# Minibinder design against a Burkholderia GntR family regulator

The target was a bacterial regulatory protein of the GntR family from Burkholderia.

Target sequence: MQGFIETAVGRASESRATRLAQDWRPDFSRIRGHVAFAIADQIEEAIRAGLFRPGDRLPSQQAIADSLGFHPNTVYAAFREVARRGLIKGFAGRGTLVLDYALS

Starting binder: NIEDLSEEEKIEIMYRLLKENFSPRTVKAVATGQASEEMYRRLFNFLKRQGFEKLTEDQFERALRLFLERN

Predicted complex (target, then binder):
């Protein structure tokens, strides 16, 4: 019984963290200079802070672009930069996932 | 220093920054009064952070009109 309760709480926490991560957006007030790099830095910051864990899905590029009014090319460039840093990878049909090894 | 540029040069640079970093739909919505005040302020403050520290609303709106003319 206790192991089941801990498992259920663990699943609920992961689901809540996943929902909070999907609601994450770049902080627009901190974007200055090269926009794609500024966005990439914030994504890396969120990964290193543990908001996105290995295997977690990032918010979609479209969701980020739409919510902040960014050009799709700018958000795409930001995602490419985070991928170049080894922190994420795109998977067809699964979105963009945080990589295990990139956190070391 | 950006503030040392002519008014025409400042408007052109702001136009290019808007075109490169925001969707055309967003910029047009702000330019035509169809967007929220929040989105208007986002674009205005973005330009200030890019180096136009003394940006006025008149200058910003001139860049928006230029965007409408070209897009």
């Amino acid at each position: 019984m206790q192991g089941f309760i801990e498992t259920a709480v663990g699943r609920a926490s992961e689901s809540r963290a996943t929902r909070l991560a999907q609601d994450w957006r770049p902080d627009f007030s901190r974007i200055r200079g090269h926009v794609a790099f500024a966005i990439a830095d914030q994504i890396e910051e969120a990964i290193r802070a543990g908001l996105f864990r290995p295997g977690d899905r990032l918010p979609s590029q479209q969701a980020i672009a739409d919510s902040l009014g960014f050009h799709p090319n700018t958000v795409y460039a930001a995602f490419r930069e985070v991928a170049r840093r080894g922190l994420i990878k795109g998977f067809a049909g699964r979105g963009t996932l945080v990589l295990d090894y990139a956190l070391s | 220093n950006i503030e040392d540029l002519s008014e025409e040069e400042k408007i052109e640079i702001m136009y290019r920054l808007l075109k490169e970093n925001f969707s055309p739909r967003t910029v047009k919505a702000v330019a035509t009064g169809q967007a929220s005040e929040e989105m208007y302020r986002r674009l205005f403050n973005f330009l200030k952070r890019q180096g136009f520290e003394k940006l006025t609303e008149d200058q910003f709106e001139r860049a928006l009109r230029l965007f409408l003319e070209r897009n």

All structures and binding outcomes here were computed, with no experimental measurements behind them.

## 1. Asn21

Phenylalanine in place of the binder's Asn21 was predicted to bind far better, and this became the working design. Both residues lay against target Val35 and made a backbone hydrogen bond with target His71. Phe21 also formed a backbone hydrogen bond to target Thr74, while binder Glu20 lost its own. A large nonpolar ring probably suited the valine better than a small polar amide did.

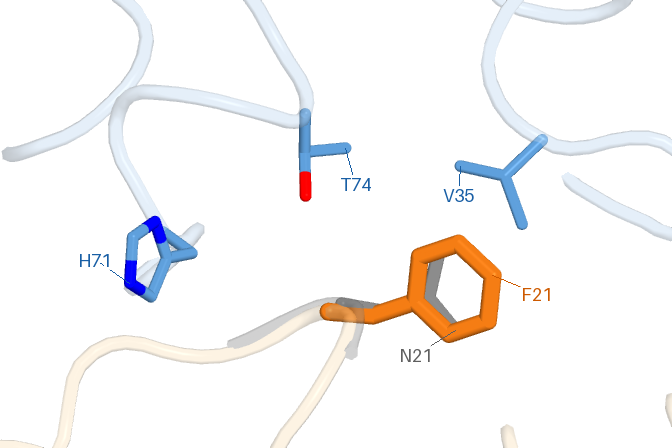
Phenylalanine (orange) in place of Asn21 (gray), with target Val35, His71 and Thr74 in blue. In every panel, a dashed line is a polar contact in that particular model; only those that persist from model to model count as bonds in the text.

## 2. Phe22 and Phe46

With isoleucine in place of Phe22 and tryptophan in place of Phe46, computed binding went down sharply, and the binder could not be placed reliably. Both original rings had rested on target Phe28, with Phe22 also meeting target Phe70 and Phe46 target Val35. Reshaping this hydrophobic cluster may have spoiled its fit, though neither mutation could be singled out.

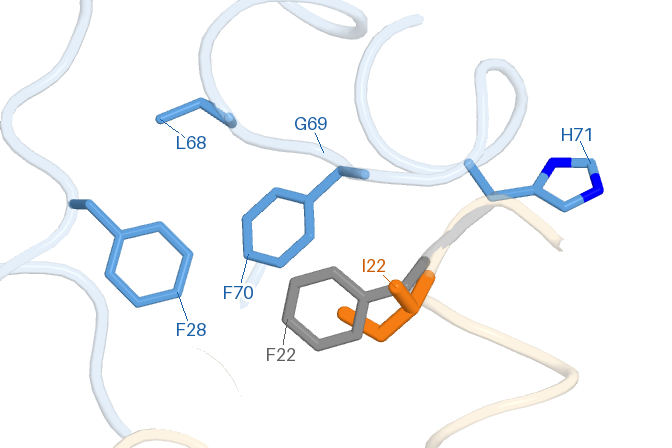
Isoleucine in place of Phe22, with target Phe28 and Phe70.

## 3. Arg42

Lysine in place of Arg42 was predicted to destabilize the complex. It kept the contact with target Phe28 but lost arginine's hydrogen bonds to the target backbone at Ser67 and Leu68. Elsewhere, binder Thr26 gained a hydrogen bond to target Gly69, and binder Arg49 stopped packing against Phe28. Since the charge was unchanged, arginine's reach and branched hydrogen-bonding tip probably mattered.

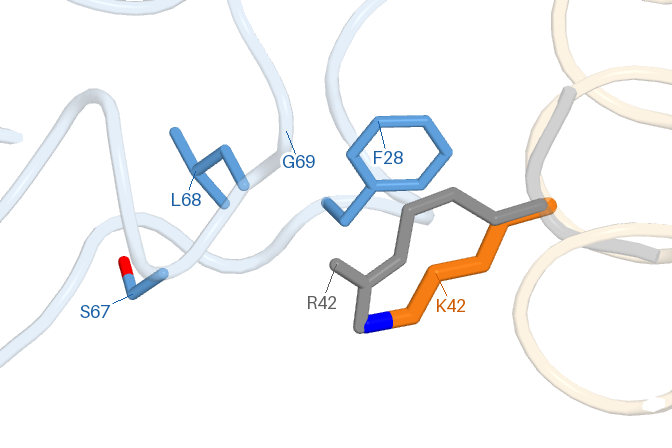
Lysine in place of Arg42, with target Phe28, Ser67 and Leu68.

## 4. Thr26 and Arg42

The predicted effect of tyrosine in place of Thr26 and valine in place of Arg42 was strongly negative, leaving no dependable model of the complex. Thr26 had sat against target Gly69, where tyrosine may have been too bulky. Valine's side chain also had no means of replacing arginine's hydrogen bonds.

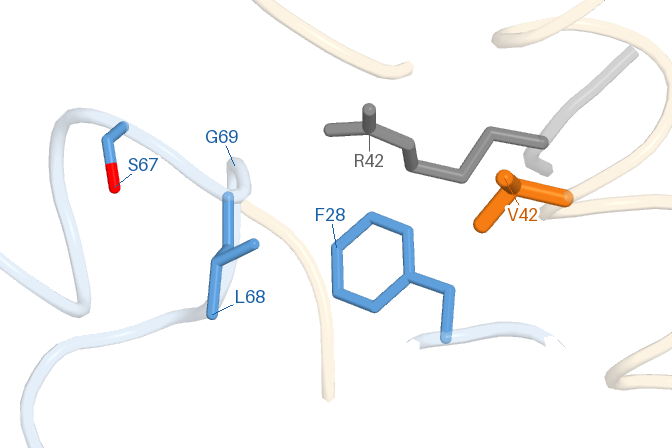
Valine in place of Arg42, with target Phe28, Ser67, Leu68 and Gly69.

## 5. Arg49

Glycine in place of Arg49 left computed binding about the same, and the working design kept arginine. Arg49 had hydrogen-bonded to the target backbone at Phe28 and Ile31 and lain along Phe28, Ser29 and Arg32. Glycine only grazed target Arg32 and Gly33, and binder Arg42 lost its bond to target Leu68. Relief of the repulsion between Arg49 and Arg32 may have offset these losses.

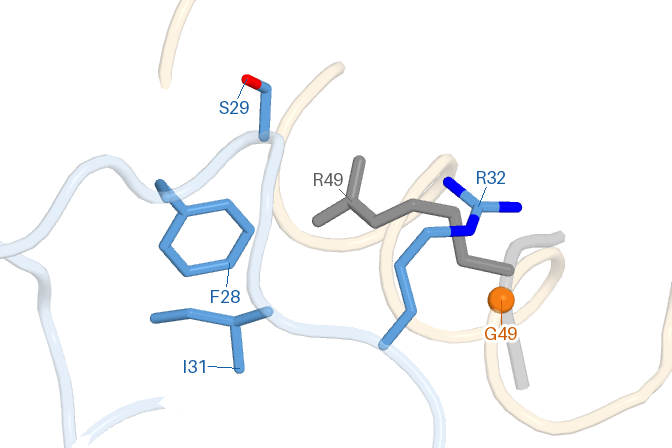
Glycine in place of Arg49, with target Phe28, Ser29, Ile31 and Arg32.

## 6. Tyr40

Arginine in place of Tyr40 had a roughly neutral predicted effect and was not kept. Neither residue made lasting contact with the target. Binder Arg42 again lost its hydrogen bond to target Leu68, suggesting that this bond alone was dispensable.

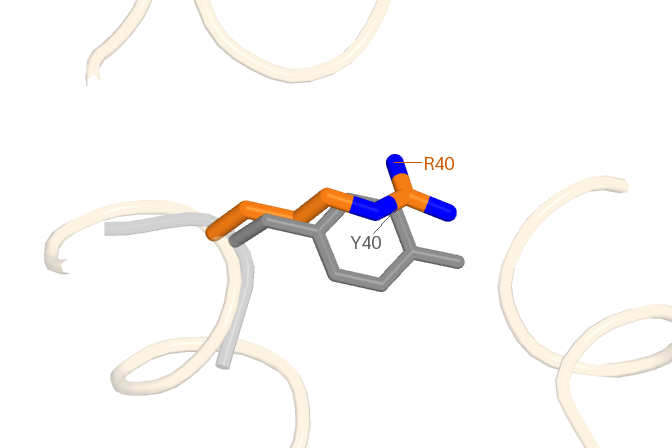
Arginine in place of Tyr40, with no target residue close enough to draw.

## 7. Phe21

The design with histidine in place of Phe21 was predicted to bind much more weakly. Contacts with target Val35 and His71 persisted, but the bond to target Thr74 passed back to binder Glu20, as in the starting design. A ring alone was apparently insufficient, histidine's being smaller and more polar.

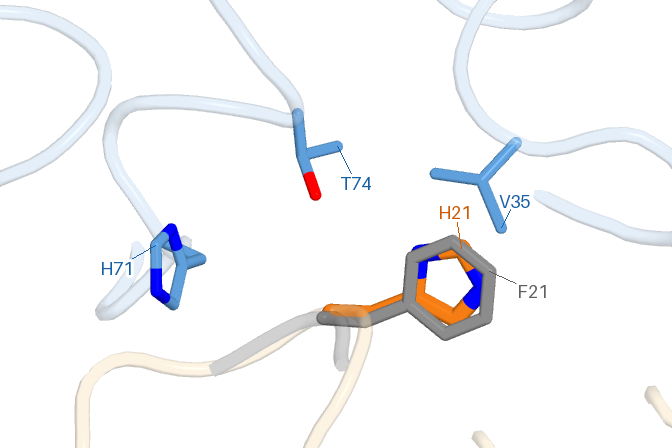
Histidine in place of Phe21, with target Val35, His71 and Thr74.

## 8. Phe22

With leucine in place of Phe22, computed binding went down. Phenylalanine had bridged target Phe28 and Phe70 from a binder loop, whereas leucine reached only Phe70. Leucine is also hydrophobic, so the ring's size and flat shape probably made the difference.

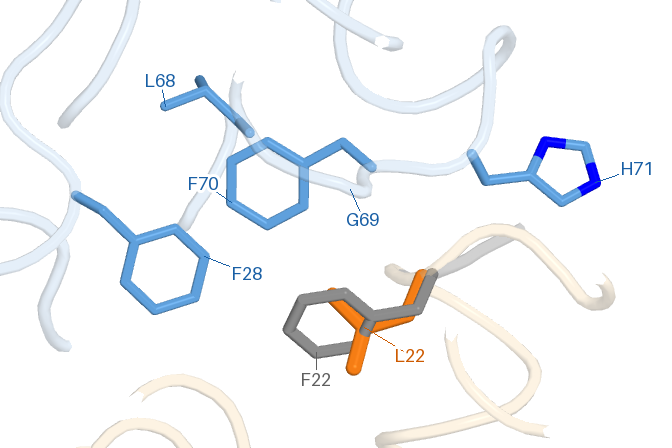
Leucine in place of Phe22, with target Phe28 and Phe70.

## 9. Lys19 and Met39

Arginine in place of Lys19, combined with alanine in place of Met39, was predicted to bind worse. Position 19 only brushed target His71 before and after. Alanine gave up methionine's marginal contact with target Leu68, and binder Arg42 lost its bond to that residue. These small changes did not clearly explain the result.

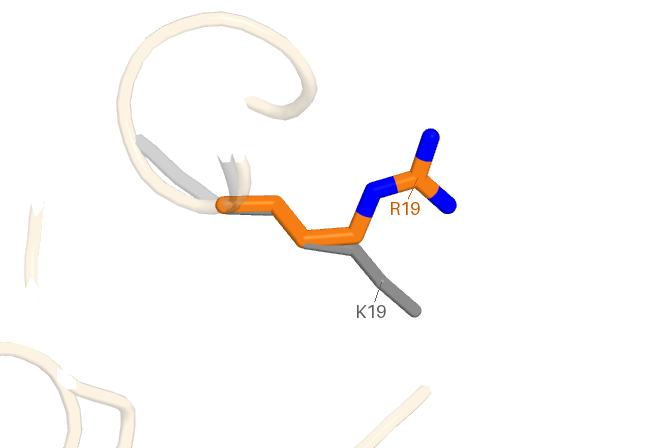
Arginine in place of Lys19, with no target residue near enough to show.

## 10. Phe22 and Pro24

Glutamine in place of Phe22 and leucine in place of Pro24 were predicted to destabilize the complex greatly, and the binder's position became uncertain. Polar glutamine was probably a poor partner for target Phe28 and Phe70. Pro24 had hardly reached target His71, but its rigidity may have helped shape the start of the binder's second helix.

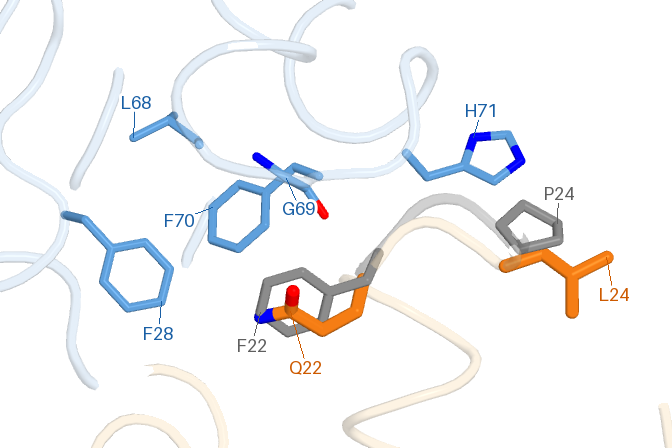
Glutamine in place of Phe22 and leucine in place of Pro24, with target Phe28, Phe70 and His71.

## 11. Phe21

For tyrosine in place of Phe21, the predicted effect was negative. The contacts with target Val35, His71 and Thr74 all survived and so offered no explanation. The added hydroxyl may have been costly to accommodate beside a nonpolar surface.

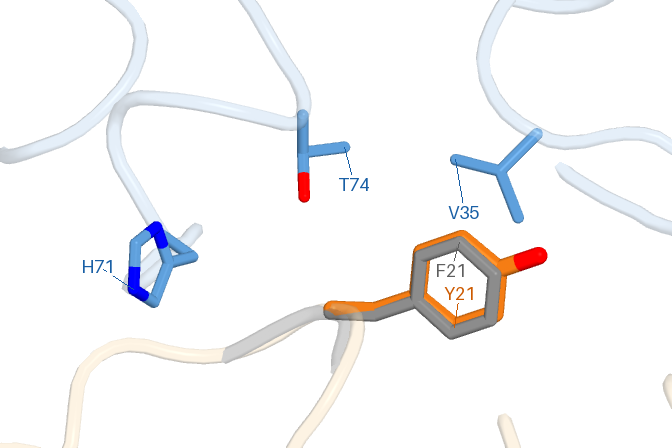
Tyrosine in place of Phe21, with target Val35, His71 and Thr74.

## 12. Phe21 and Arg49

With asparagine in place of Phe21 and glycine in place of Arg49, the design was predicted to bind far worse. No trustworthy bound arrangement emerged. Because Gly49 alone had been neutral, losing the ring against target Val35 was the likelier cause, consistent with design 1.

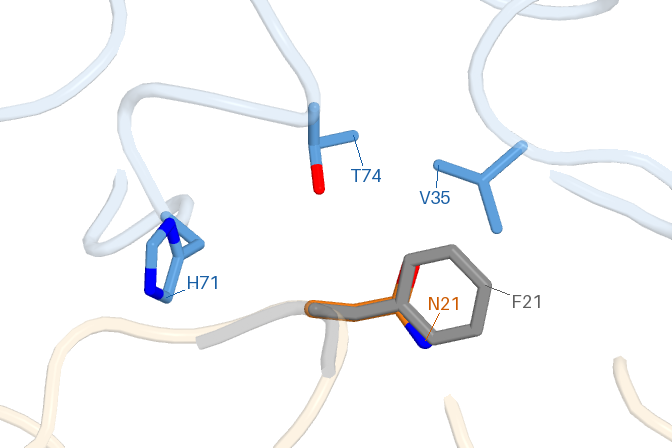
Asparagine in place of Phe21, with target Val35, His71 and Thr74.

## 13. Phe22 and Gln50

Asparagine in place of Phe22 and valine in place of Gln50 sent computed binding steeply down, with no reliable placement on the target. The pair removed both the ring that met target Phe28 and Phe70 and the amide that hydrogen-bonded to the backbone of target Gly33. Either loss could have contributed.

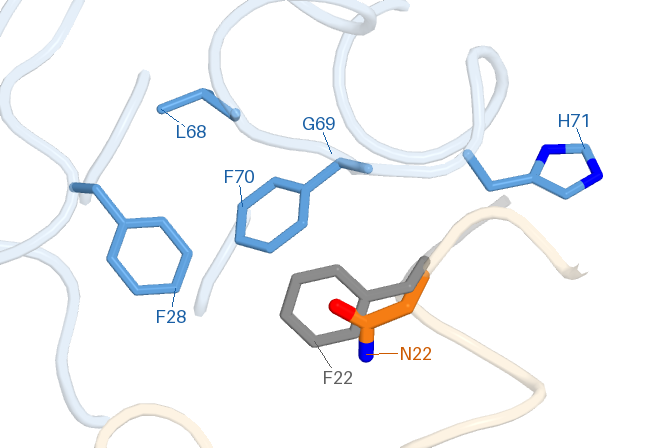
Asparagine in place of Phe22, with target Phe28 and Phe70.

## 14. Phe21 and Phe22

Leucine in place of Phe21 and tyrosine in place of Phe22 had a large negative predicted effect. The interface could not be modelled with confidence, although both mutations were chemically conservative. Leucine may have covered target Val35 less well, or tyrosine's hydroxyl may have fitted poorly near target Phe28 and Phe70.

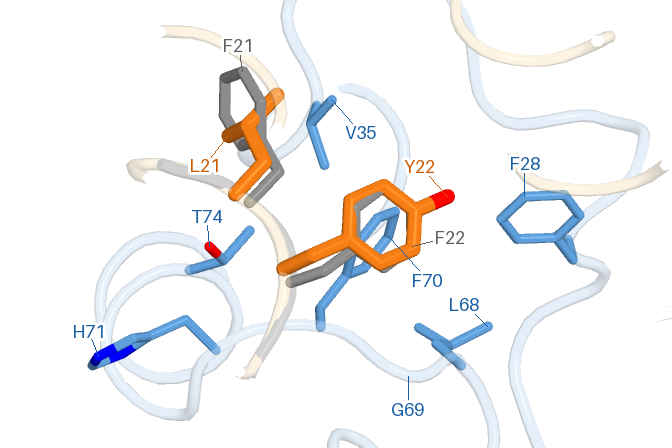
Leucine in place of Phe21 and tyrosine in place of Phe22, with target Phe28, Val35 and Phe70.

## 15. Phe21 and Phe22

A design carrying tyrosine in place of Phe21 and isoleucine in place of Phe22 was predicted to bind more weakly. Tyr21 retained target Val35 and His71 but lacked the bond to Thr74. Ile22 met target Phe28 but not Phe70, and binder Arg49 no longer rested on Phe28. Like leucine in design 8, isoleucine seemed unable to span the target's rings.

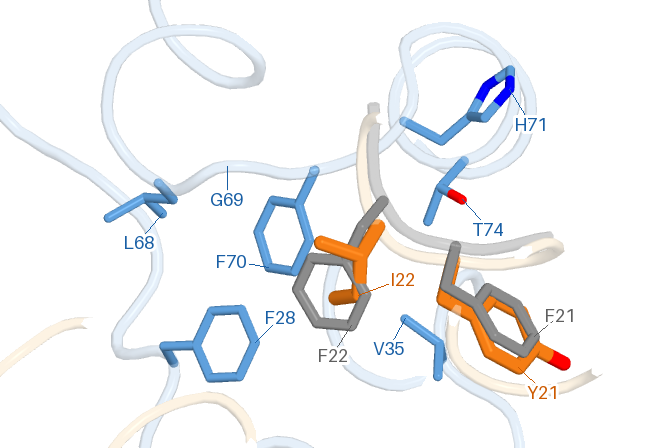
Tyrosine in place of Phe21 and isoleucine in place of Phe22, with target Phe28, Val35, Phe70 and Thr74.

## 16. Glu20 and Phe21

With aspartate in place of Glu20 and alanine in place of Phe21, computed binding fell a long way. Ala21 kept the backbone bond with target His71 but lost Val35 and Thr74, while Asp20 picked up a backbone bond to Thr74. The missing ring was the likelier cause given designs 1 and 7, although the mutations were not separated.

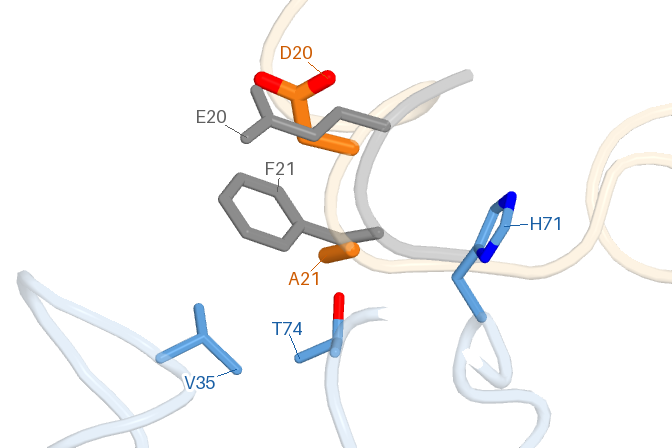
Aspartate in place of Glu20 and alanine in place of Phe21, with target Val35, His71 and Thr74.

## 17. Glu20 and Arg49

Lysine in place of Glu20, together with glycine in place of Arg49, was predicted to bind more tightly, and both joined Phe21 in the working design. Position 20 still only skimmed target His71 and Thr74. Gly49 shed arginine's hydrogen bonds and packing, along with its positive charge near target Arg32, while binder Thr26 gained a hydrogen bond to the backbone of target Gly69.

Gly49 alone had been neutral, which suggested that Lys20 contributed, by itself or in combination. Its own contacts did not show how.

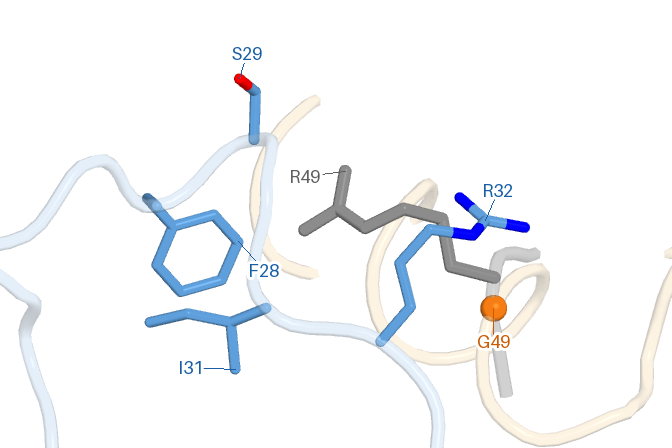
Glycine in place of Arg49, with target Phe28, Ser29, Ile31 and Arg32.

## 18. Arg42

In the new working design, lysine in place of Arg42 was predicted to bind worse. As in design 3, it stayed against target Phe28 but lost the hydrogen bonds to target Ser67 and Leu68. The repeat strengthened the inference that positive charge alone was not enough here.

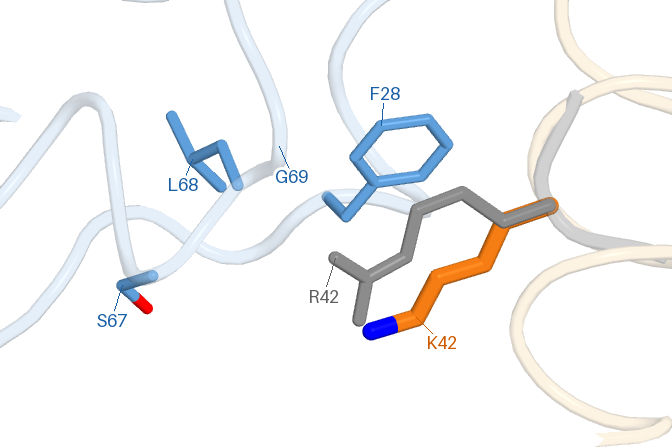
Lysine in place of Arg42, with target Phe28, Ser67 and Leu68.

## The final design and what the target wanted

Design 17, carrying Lys20, Phe21 and Gly49, was the best overall. It had a confidently modelled interface and was predicted to bind far better than the starting binder.

Final sequence: NIEDLSEEEKIEIMYRLLKKFFSPRTVKAVATGQASEEMYRRLFNFLKGQGFEKLTEDQFERALRLFLERN

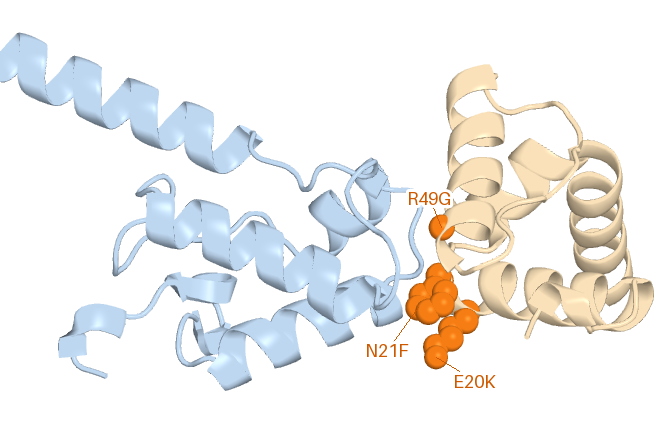
The final complex, with the target pale blue, the binder pale orange and the mutated side chains as orange spheres.

The predictions favored phenylalanines over the target's hydrophobic patch: binder Phe21 against Val35 and Thr74, and binder Phe22 across Phe28 and Phe70. Binder Phe46 completed the cluster against target Phe28, Val35 and Phe70, though it was never mutated alone.

Around this patch, the favored design hydrogen-bonded to the target backbone. Binder position 42 did best with arginine, which reached target Ser67 and Leu68. The main chain of binder Phe21 and Ser23 paired with target His71 and Gly69, respectively. The polar side chains of binder Thr26 and Gln50 bonded to target Gly69 and Gly33, but their individual importance was untested.

Binder positions 40 and 49 tolerated the mutations tried, and Lys20 was favored alongside Gly49. The predictions argued against smaller or more polar residues at binder positions 21 and 22, and against even so close a substitute as lysine at 42.